# A minibinder against Nitrosococcus oceani peptide deformylase

The binder covered a cleft in Nitrosococcus oceani peptide deformylase, lined by strand and helix residues, along with a neighboring surface where hydrophobic side chains lay among acidic loops. All structures and binding outcomes here were predicted by computation, and none was measured.

Target sequence: MAILNILHYPDPRLRRKAQPVAAVDKSIKKLADDMLETMYQAPGIGLAAVQVNVPKQVVVIDISEDKSSPLVLINPEIVARQGKAESEEGCLSVPEIFEPVTRAAEITVHYLDREGQKQELQTQELLATCIQHELDHLEGKLFIDYFSTLKRQRIRKKAEKRQRLSA

Starting binder, 88 residues: MRVPIKKLMKHIIREIVRSYYRKHGIKLDLEEMVELVYREASRRVAKSARARGLSVDEEKERILPGPERLELLEEIREILREKLKEAQ

The two are predicted to dock like this:
């Protein structure tokens, strides 16, 4: 398994719309496995393929206490949303920022798993928040898009300084 | 996605307490126990944090993604058992 490079805001590649996966083949399975390893090492609890410069509809998540329950979502679609919940979110592509975001409290999501099988998942709490966060990436959205103009400007300046120092 | 380290640690503790309560038929307040276990676990992390010159939250951020996570999980389970005995 390989560690992939995570794109950082304001990289314009983060704004791409991810394309559906036509078939869950060996290359997609390898991508998902590499994304899981990348996510664990960062560390994070969720990662979308757009964040590693692959504009395909692939998401990986693991919120388990011992990293024993990896979830791979391919071509995911939220088909139902109920209620609202606010919680602090962070993003591997926008380092060092945690801010509250309002999401649906409960969701139903349809997806293909790593083996290409159709799945339906109804969930709430942290997993529901995480799925919604990651699926936004597939539409070129970042969680900072929900922030005030002033807050976004401050985050942009911080990110640009970080980019210069790491270049 | 990431979450603040306090939220991540409480999530982990909540899952451990919820599982233990379900397995043993315990009807005590879930969130109250999560808070008690969190406070004690944080106190125990403080010892290693001081040894490394880190804040308690920085030490949690070091431990939870790495191999020492399993030791912390077992410490959390021990704390839970201790707190349950005290509640009797």
């Amino acid at each position: 398994m390989a560690i992939l490079n995570i794109l950082h805001y304001p990289d314009p590649r983060l704004r791409r719309k991810a394309q559906p996966v036509a078939a869950v083949d060996k290359s997609i399975k390898k991508l998902a496995d590499d994304m899981l390893e990348t996510m664990y090492q960062a560390p994070g609890i969720g990662l979308a393929a757009v964040q590693v410069n692959v504009p395909k509809q692939v998401v990986v998540i693991d919120i388990s206490e011992d990293k024993s329950s990896p979830l791979v979502l391919i071509n995911p679609e939220i088909v139902a949303r109920q209620g609202k919940a606010e919680s602090e979110e962070g993003c591997l592509s926008v380092p060092e920022i945690f801010e509250p975001v309002t999401r649906a409290a409960e969701i139903t999501v349809h997806y293909l798993d790593r083996e290409g099988q159709k799945q339906e998942l109804q969930t709430q709490e942290l997993l529901a928040t995480c799925i919604q966060h990651e699926l936004d990436h597939l539409e070129g959205k970042l969680f900072i898009d929900y922030f005030s103009t002033l807050k976004r400007q401050r985050i942009r300046k911080k990110a640009e300084k970080r980019q210069r120092l790491s270049a | 996605m990431r979450v603040p380290i306090k939220k991540l640690m409480k999530h982990i503790i909540r899952e451990i307490v919820r599982s233990y309560y379900r397995k043993h038929g315990i009807k005590l307040d879930l969130e109250e126990m999560v808070e008690l276990v969190y406070r004690e676990a944080s106190r125990r992390v403080a010892k290693s944090a001081r040894a490394r010159g880190l804040s308690v939250d920085e030490e949690k951020e070091r431990i939870l993604p790495g191999p020492e996570r399993l030791e912390l999980l077992e410490e959390i389970r021990e704390i839970l058992r201790e707190k349950l005995k005290e509640a009797q």

Binder M1 sat in the cleft, with R2 and P4 beside it. Helix 1 ran past target I63, L126 and E125, while helix 4 rested on the target loop around E65.

## Helix 1 and the target's acidic loops

When K6S+E75M was applied, predicted binding stayed about the same. Neither binder position, in helices 1 and 4 respectively, touched the target steadily before or after. Contacts elsewhere were both gained and lost, and the starting design remained the running best.

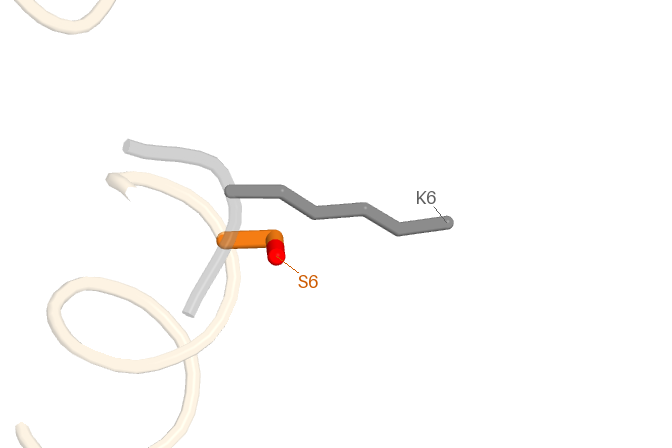
Binder K6S, with the old side chain in gray and the new in orange; target residues, blue in close-ups, were too distant to draw. The close-ups each come from a single predicted structure, whose polar contacts are dashed; the description keeps to bonds found in a majority of the models.

K7Q+L8F+P65E was favorable for predicted binding and became the running best. In helix 1, Q7 traded the lysine's hydrogen bond to target S87 for packing against E88 and a bond to its backbone. L8 had only grazed target I45, whereas F8 lay against target I63 and E65, suggesting that the larger ring reached surface that leucine could not. In helix 3, binder E65 largely gave up the proline's contacts with target P43 and K67. This variant alone could not assign the gain to any one replacement.

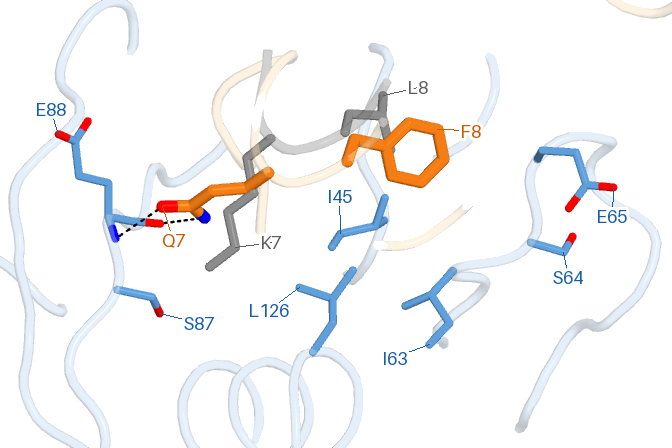
Binder K7Q+L8F among target I45, I63, E65, S87, E88 and L126.

For this binder, Q7E+S19K was predicted to be neutral. E7 lost the glutamine's hold on target E88, while K19, previously a serine with no steady contact, formed a salt bridge from helix 1 to target E65. The two effects may have canceled, and neither replacement was kept.

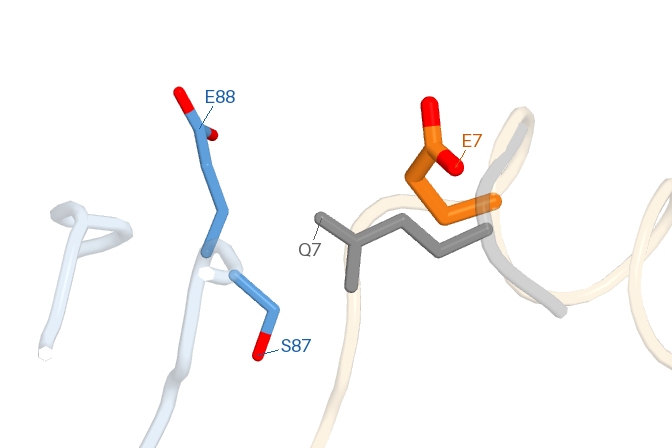
Binder Q7E beside target S87 and E88.

The predicted consequence of H11L+R69N was greatly weakened binding, and the pair was dropped. Binder H11 had rested against target I63 and L126 and hydrogen-bonded to the I63 backbone, while R69 had lain along target E65 and D66. A leucine side chain cannot make that bond, and asparagine lacks arginine's reach. Either loss might have mattered, but the variant could not be placed reliably on the target, so its new contacts were unknown.

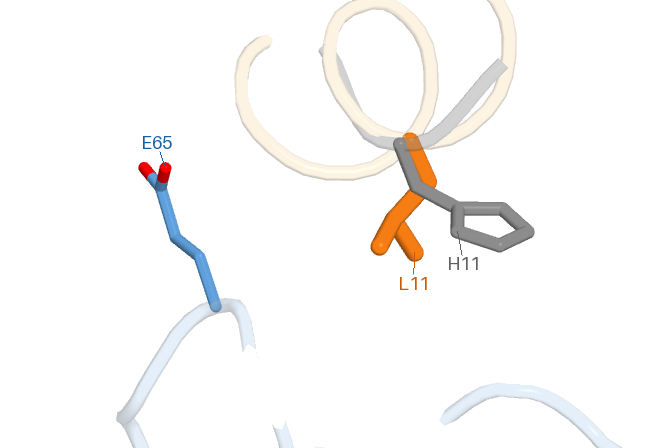
Binder H11L near target E65, with the old binder overlaid on the new pose.

For Q7E+F8Y+Y21F, the computed verdict was an equivalent binder, so the running best stood. E7 again let go of target E88, and Y8 leaned on target I45 instead of I63 and E65. Position 21, farther along helix 1, made no steady contact with either ring. Binder R69 gained a hydrogen bond to the target E65 backbone, which may have offset the losses.

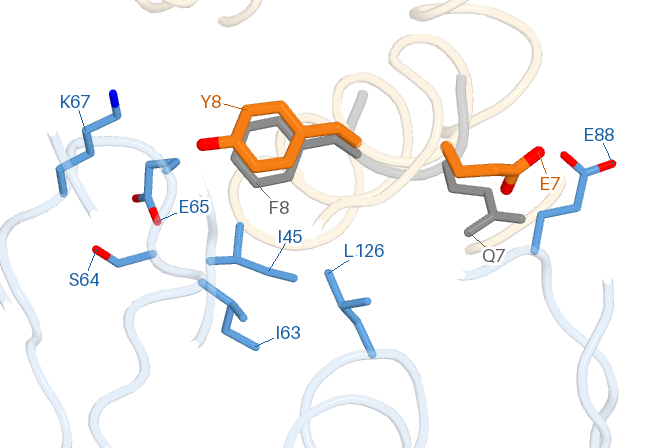
Binder Q7E+F8Y with target I45, I63, E65, E88 and L126.

## The cleft rim and the periphery

The P4M variant's predicted affinity for the target was maintained. In the binder's N-terminal loop, proline had touched target E88 and F98, and methionine kept only F98. Elsewhere, binder E65 gained a salt bridge to target K67. With no clear net benefit, proline stayed.

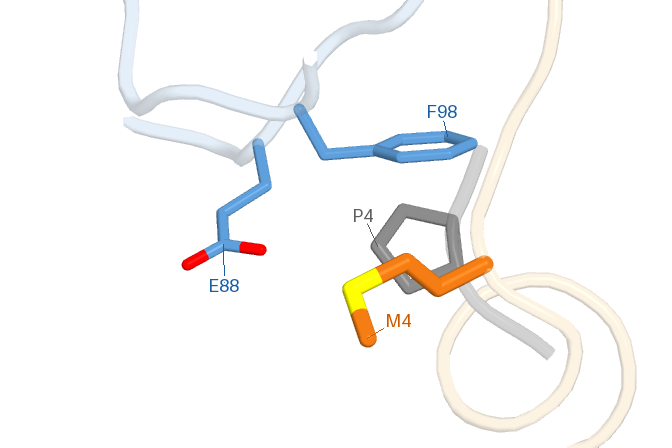
Binder P4M next to target E88 and F98.

When E75M was applied alone, modelled binding strengthened, and the variant became the running best. This helix 4 position had no steady target contact as either glutamate or methionine, so the contacts did not explain the gain. Removing a negative charge might suit an acidic target surface, although the same replacement had brought no net gain alongside K6S in the starting design.

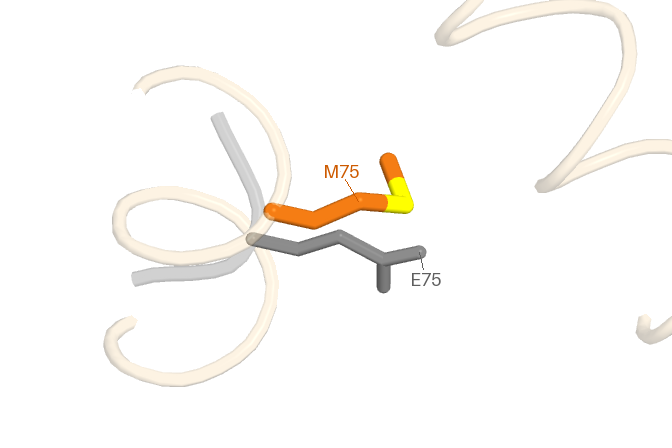
Binder E75M, with no target residue near enough to draw.

I12V had no appreciable effect on predicted binding and was not kept. The helix 1 isoleucine had pressed against target E65, which the shorter valine only brushed, while binder F8 picked up target I45. Close packing at position 12 therefore seemed dispensable here.

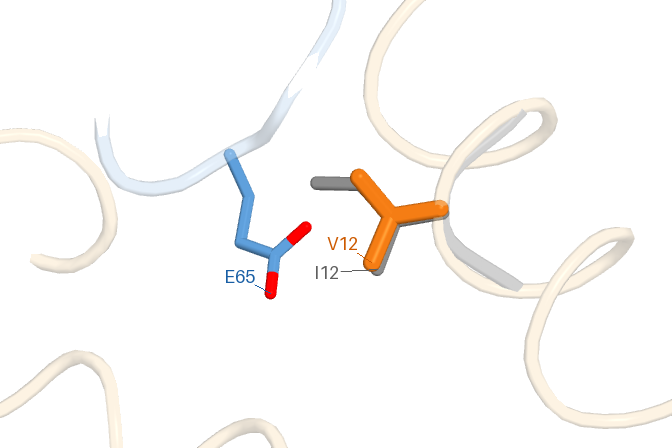
Binder I12V beside target E65.

For this binder, Y21F+K60F was predicted to help binding, and both replacements entered the running best. Neither position 21 in helix 1 nor position 60 in helix 3 engaged the target steadily, before or after. Elsewhere, binder R2 gained a hydrogen bond to the target P43 backbone, and F8 reached target L126. The benefit may thus have been indirect, through how the binder sat, and could not be credited to either replacement separately.

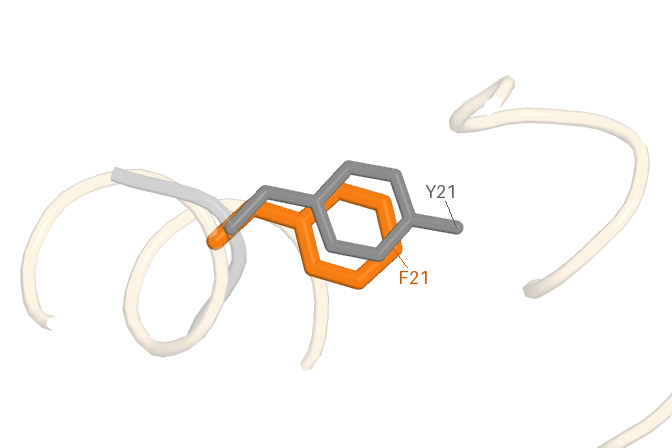
Binder Y21F, too far from the target for any of its residues to appear.

## The I63–L126 patch and its flanks

The consequence of Q7K was preserved binding in the prediction. Lysine rested against target S87 in place of the glutamine's hydrogen bond to the E88 backbone, and binder F8 slipped off target L126. Q7 stayed, although its bond appeared not to be essential.

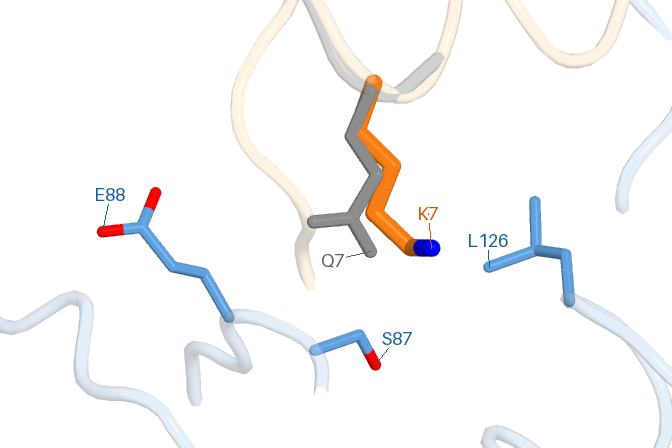
Binder Q7K with target S87, E88 and L126.

For F8L, the computed verdict was an impaired binder. Phenylalanine had spanned target I63, E65 and L126, whereas leucine found no steady partner. The hydrogen bonds from binder R2 to target P43 and from Q7 to target E88 also disappeared. This single replacement suggested that the ring both covered the patch and steadied nearby contacts, and F8 was retained.

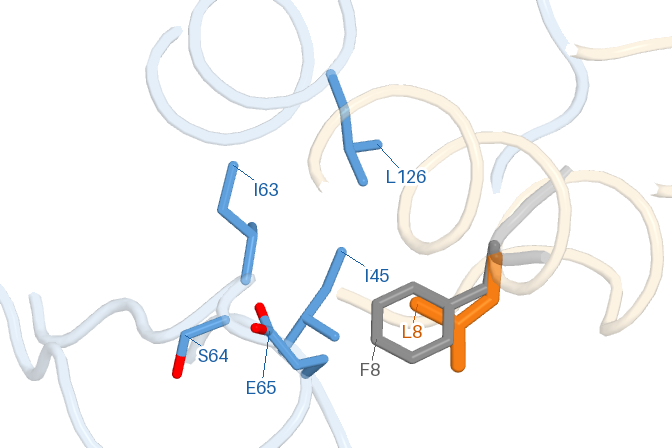
Binder F8L with target I45, I63, S64, E65 and L126.

The Q7V+F8L variant's predicted affinity decreased, leaving the running best unchanged. Valine's side chain could not hydrogen-bond to target E88 and only skimmed L126, while L8 made just a glancing contact with target I63. Binder R2 and H11 also lost their bonds to target P43 and I63, respectively. Loss of the ring may have been enough to explain the result, leaving valine's share uncertain.

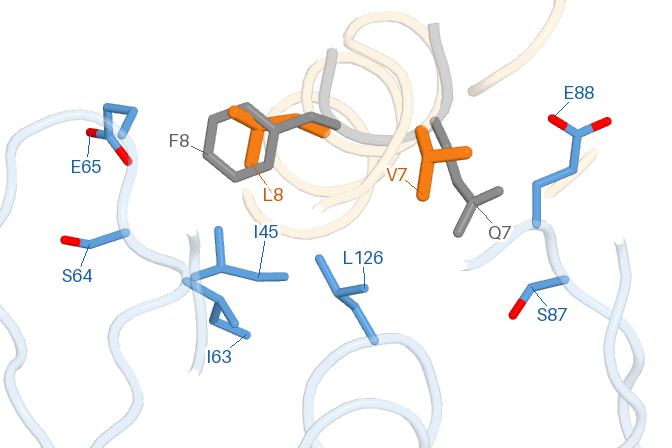
Binder Q7V+F8L among target I63, E65, S87, E88 and L126.

When F8Y was applied, expected binding was essentially unchanged. Tyrosine kept the ring's packing against target I63, E65 and L126, and added hydrogen bonding to the target backbone at I63, S64 and E65. However, binder H11 lost its own bond to I63, and V3 left target I45. The hydroxyl seemed to exchange one set of interactions for another, and phenylalanine stayed.

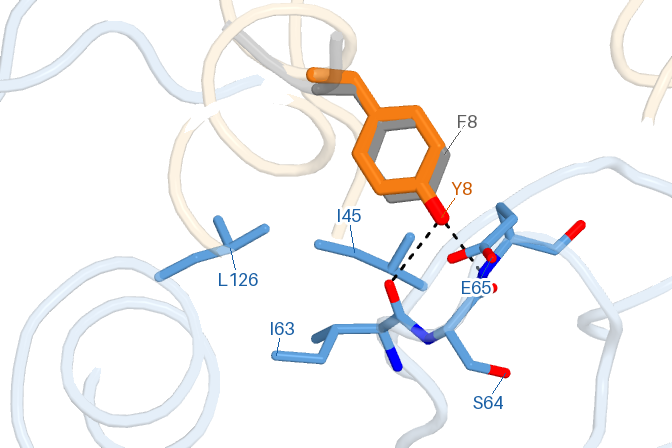
Binder F8Y with target I45, I63, S64, E65 and L126.

P4T+Q7E+F8Y was unfavorable for predicted binding and was set aside. Y8 made the same contacts as it had alone, but T4 kept target F98 without E88, and E7 traded the bond to E88 for faint contact with S87 and E88. Binder R2 and H11 lost their bonds to target P43 and I63, and I12 left target E65. Loosening positions 4 and 7 together, with an acid placed near target E88, may have cost more than loosening either one.

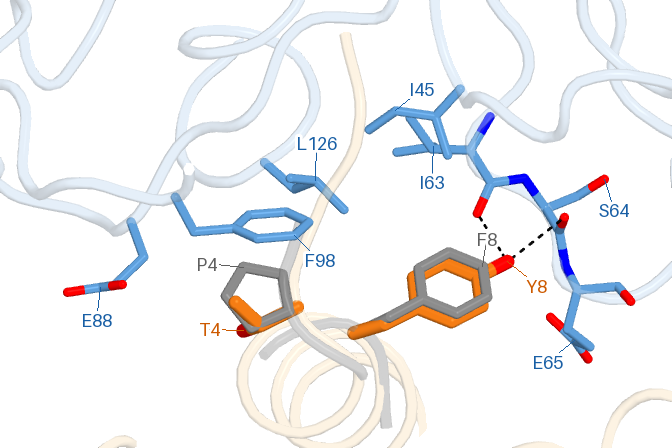
Binder P4T+F8Y with target I63, E65, E88, F98 and L126.

For this binder, P4V+R14Y+R69K was predicted to hinder binding severely, and none of it was kept. V4 held target F98 but lost E88. In helix 1, Y14 lay against target E125, which the arginine had hardly reached, and hydrogen-bonded to target Q124. K69 bonded to the target E65 backbone but gave up the arginine's packing along E65 and D66. Binder F8 also lost target L126, and H11 its bond to I63. The new contacts apparently did not repay these losses, though no single replacement could be blamed.

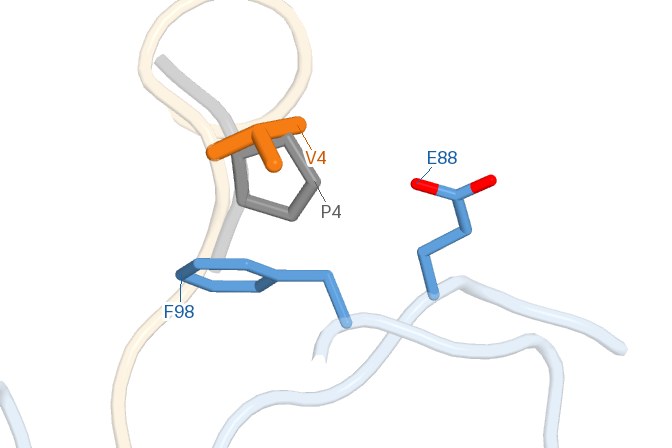
Binder P4V next to target E88 and F98.

## The whole interface

The overall best design carried K7Q+L8F+Y21F+K60F+P65E+E75M. It was predicted to bind far better than the start, with a confidently modelled interface.

Final sequence: MRVPIKQFMKHIIREIVRSYFRKHGIKLDLEEMVELVYREASRRVAKSARARGLSVDEEFERILEGPERLELLEMIREILREKLKEAQ

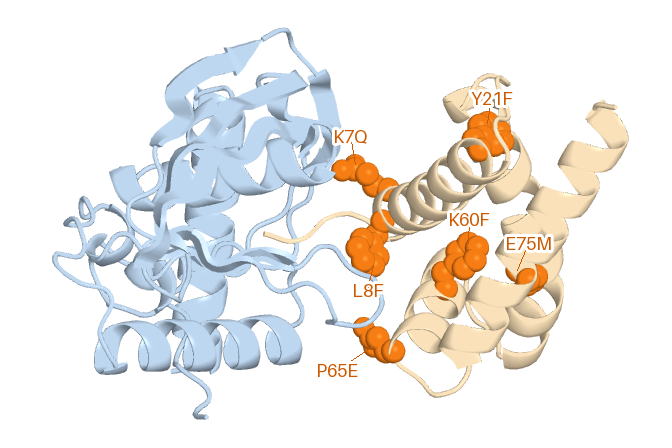
The final complex, with the target in pale blue, the binder in pale orange and side chains that differ from the start as orange spheres.

The favored designs kept M1 in the cleft, against target I45, E89, T129, C130 and H133, with its backbone bonded to I45, G46 and E134. Binder R2 bonded to target P43 and G90 and lay along L92 and F98, V3 touched target I45, and R18 formed a salt bridge with target E125. These binder positions were never varied, so their importance was inferred from contacts alone.

The predictions most clearly favored an aromatic ring at binder position 8, phenylalanine or tyrosine rather than leucine, over target I63, E65 and L126. They also favored keeping H11, which combined packing with a hydrogen bond, and the long R69 along the acidic loop. Both large predicted losses involved replacing R69, though always with other changes. Positions 4, 7 and 12 tolerated the single replacements tried, but combinations that loosened several contacts along this face were disfavored. Away from the target, the predictions favored M75 and the F21 and F60 pair, for reasons that direct contacts did not reveal.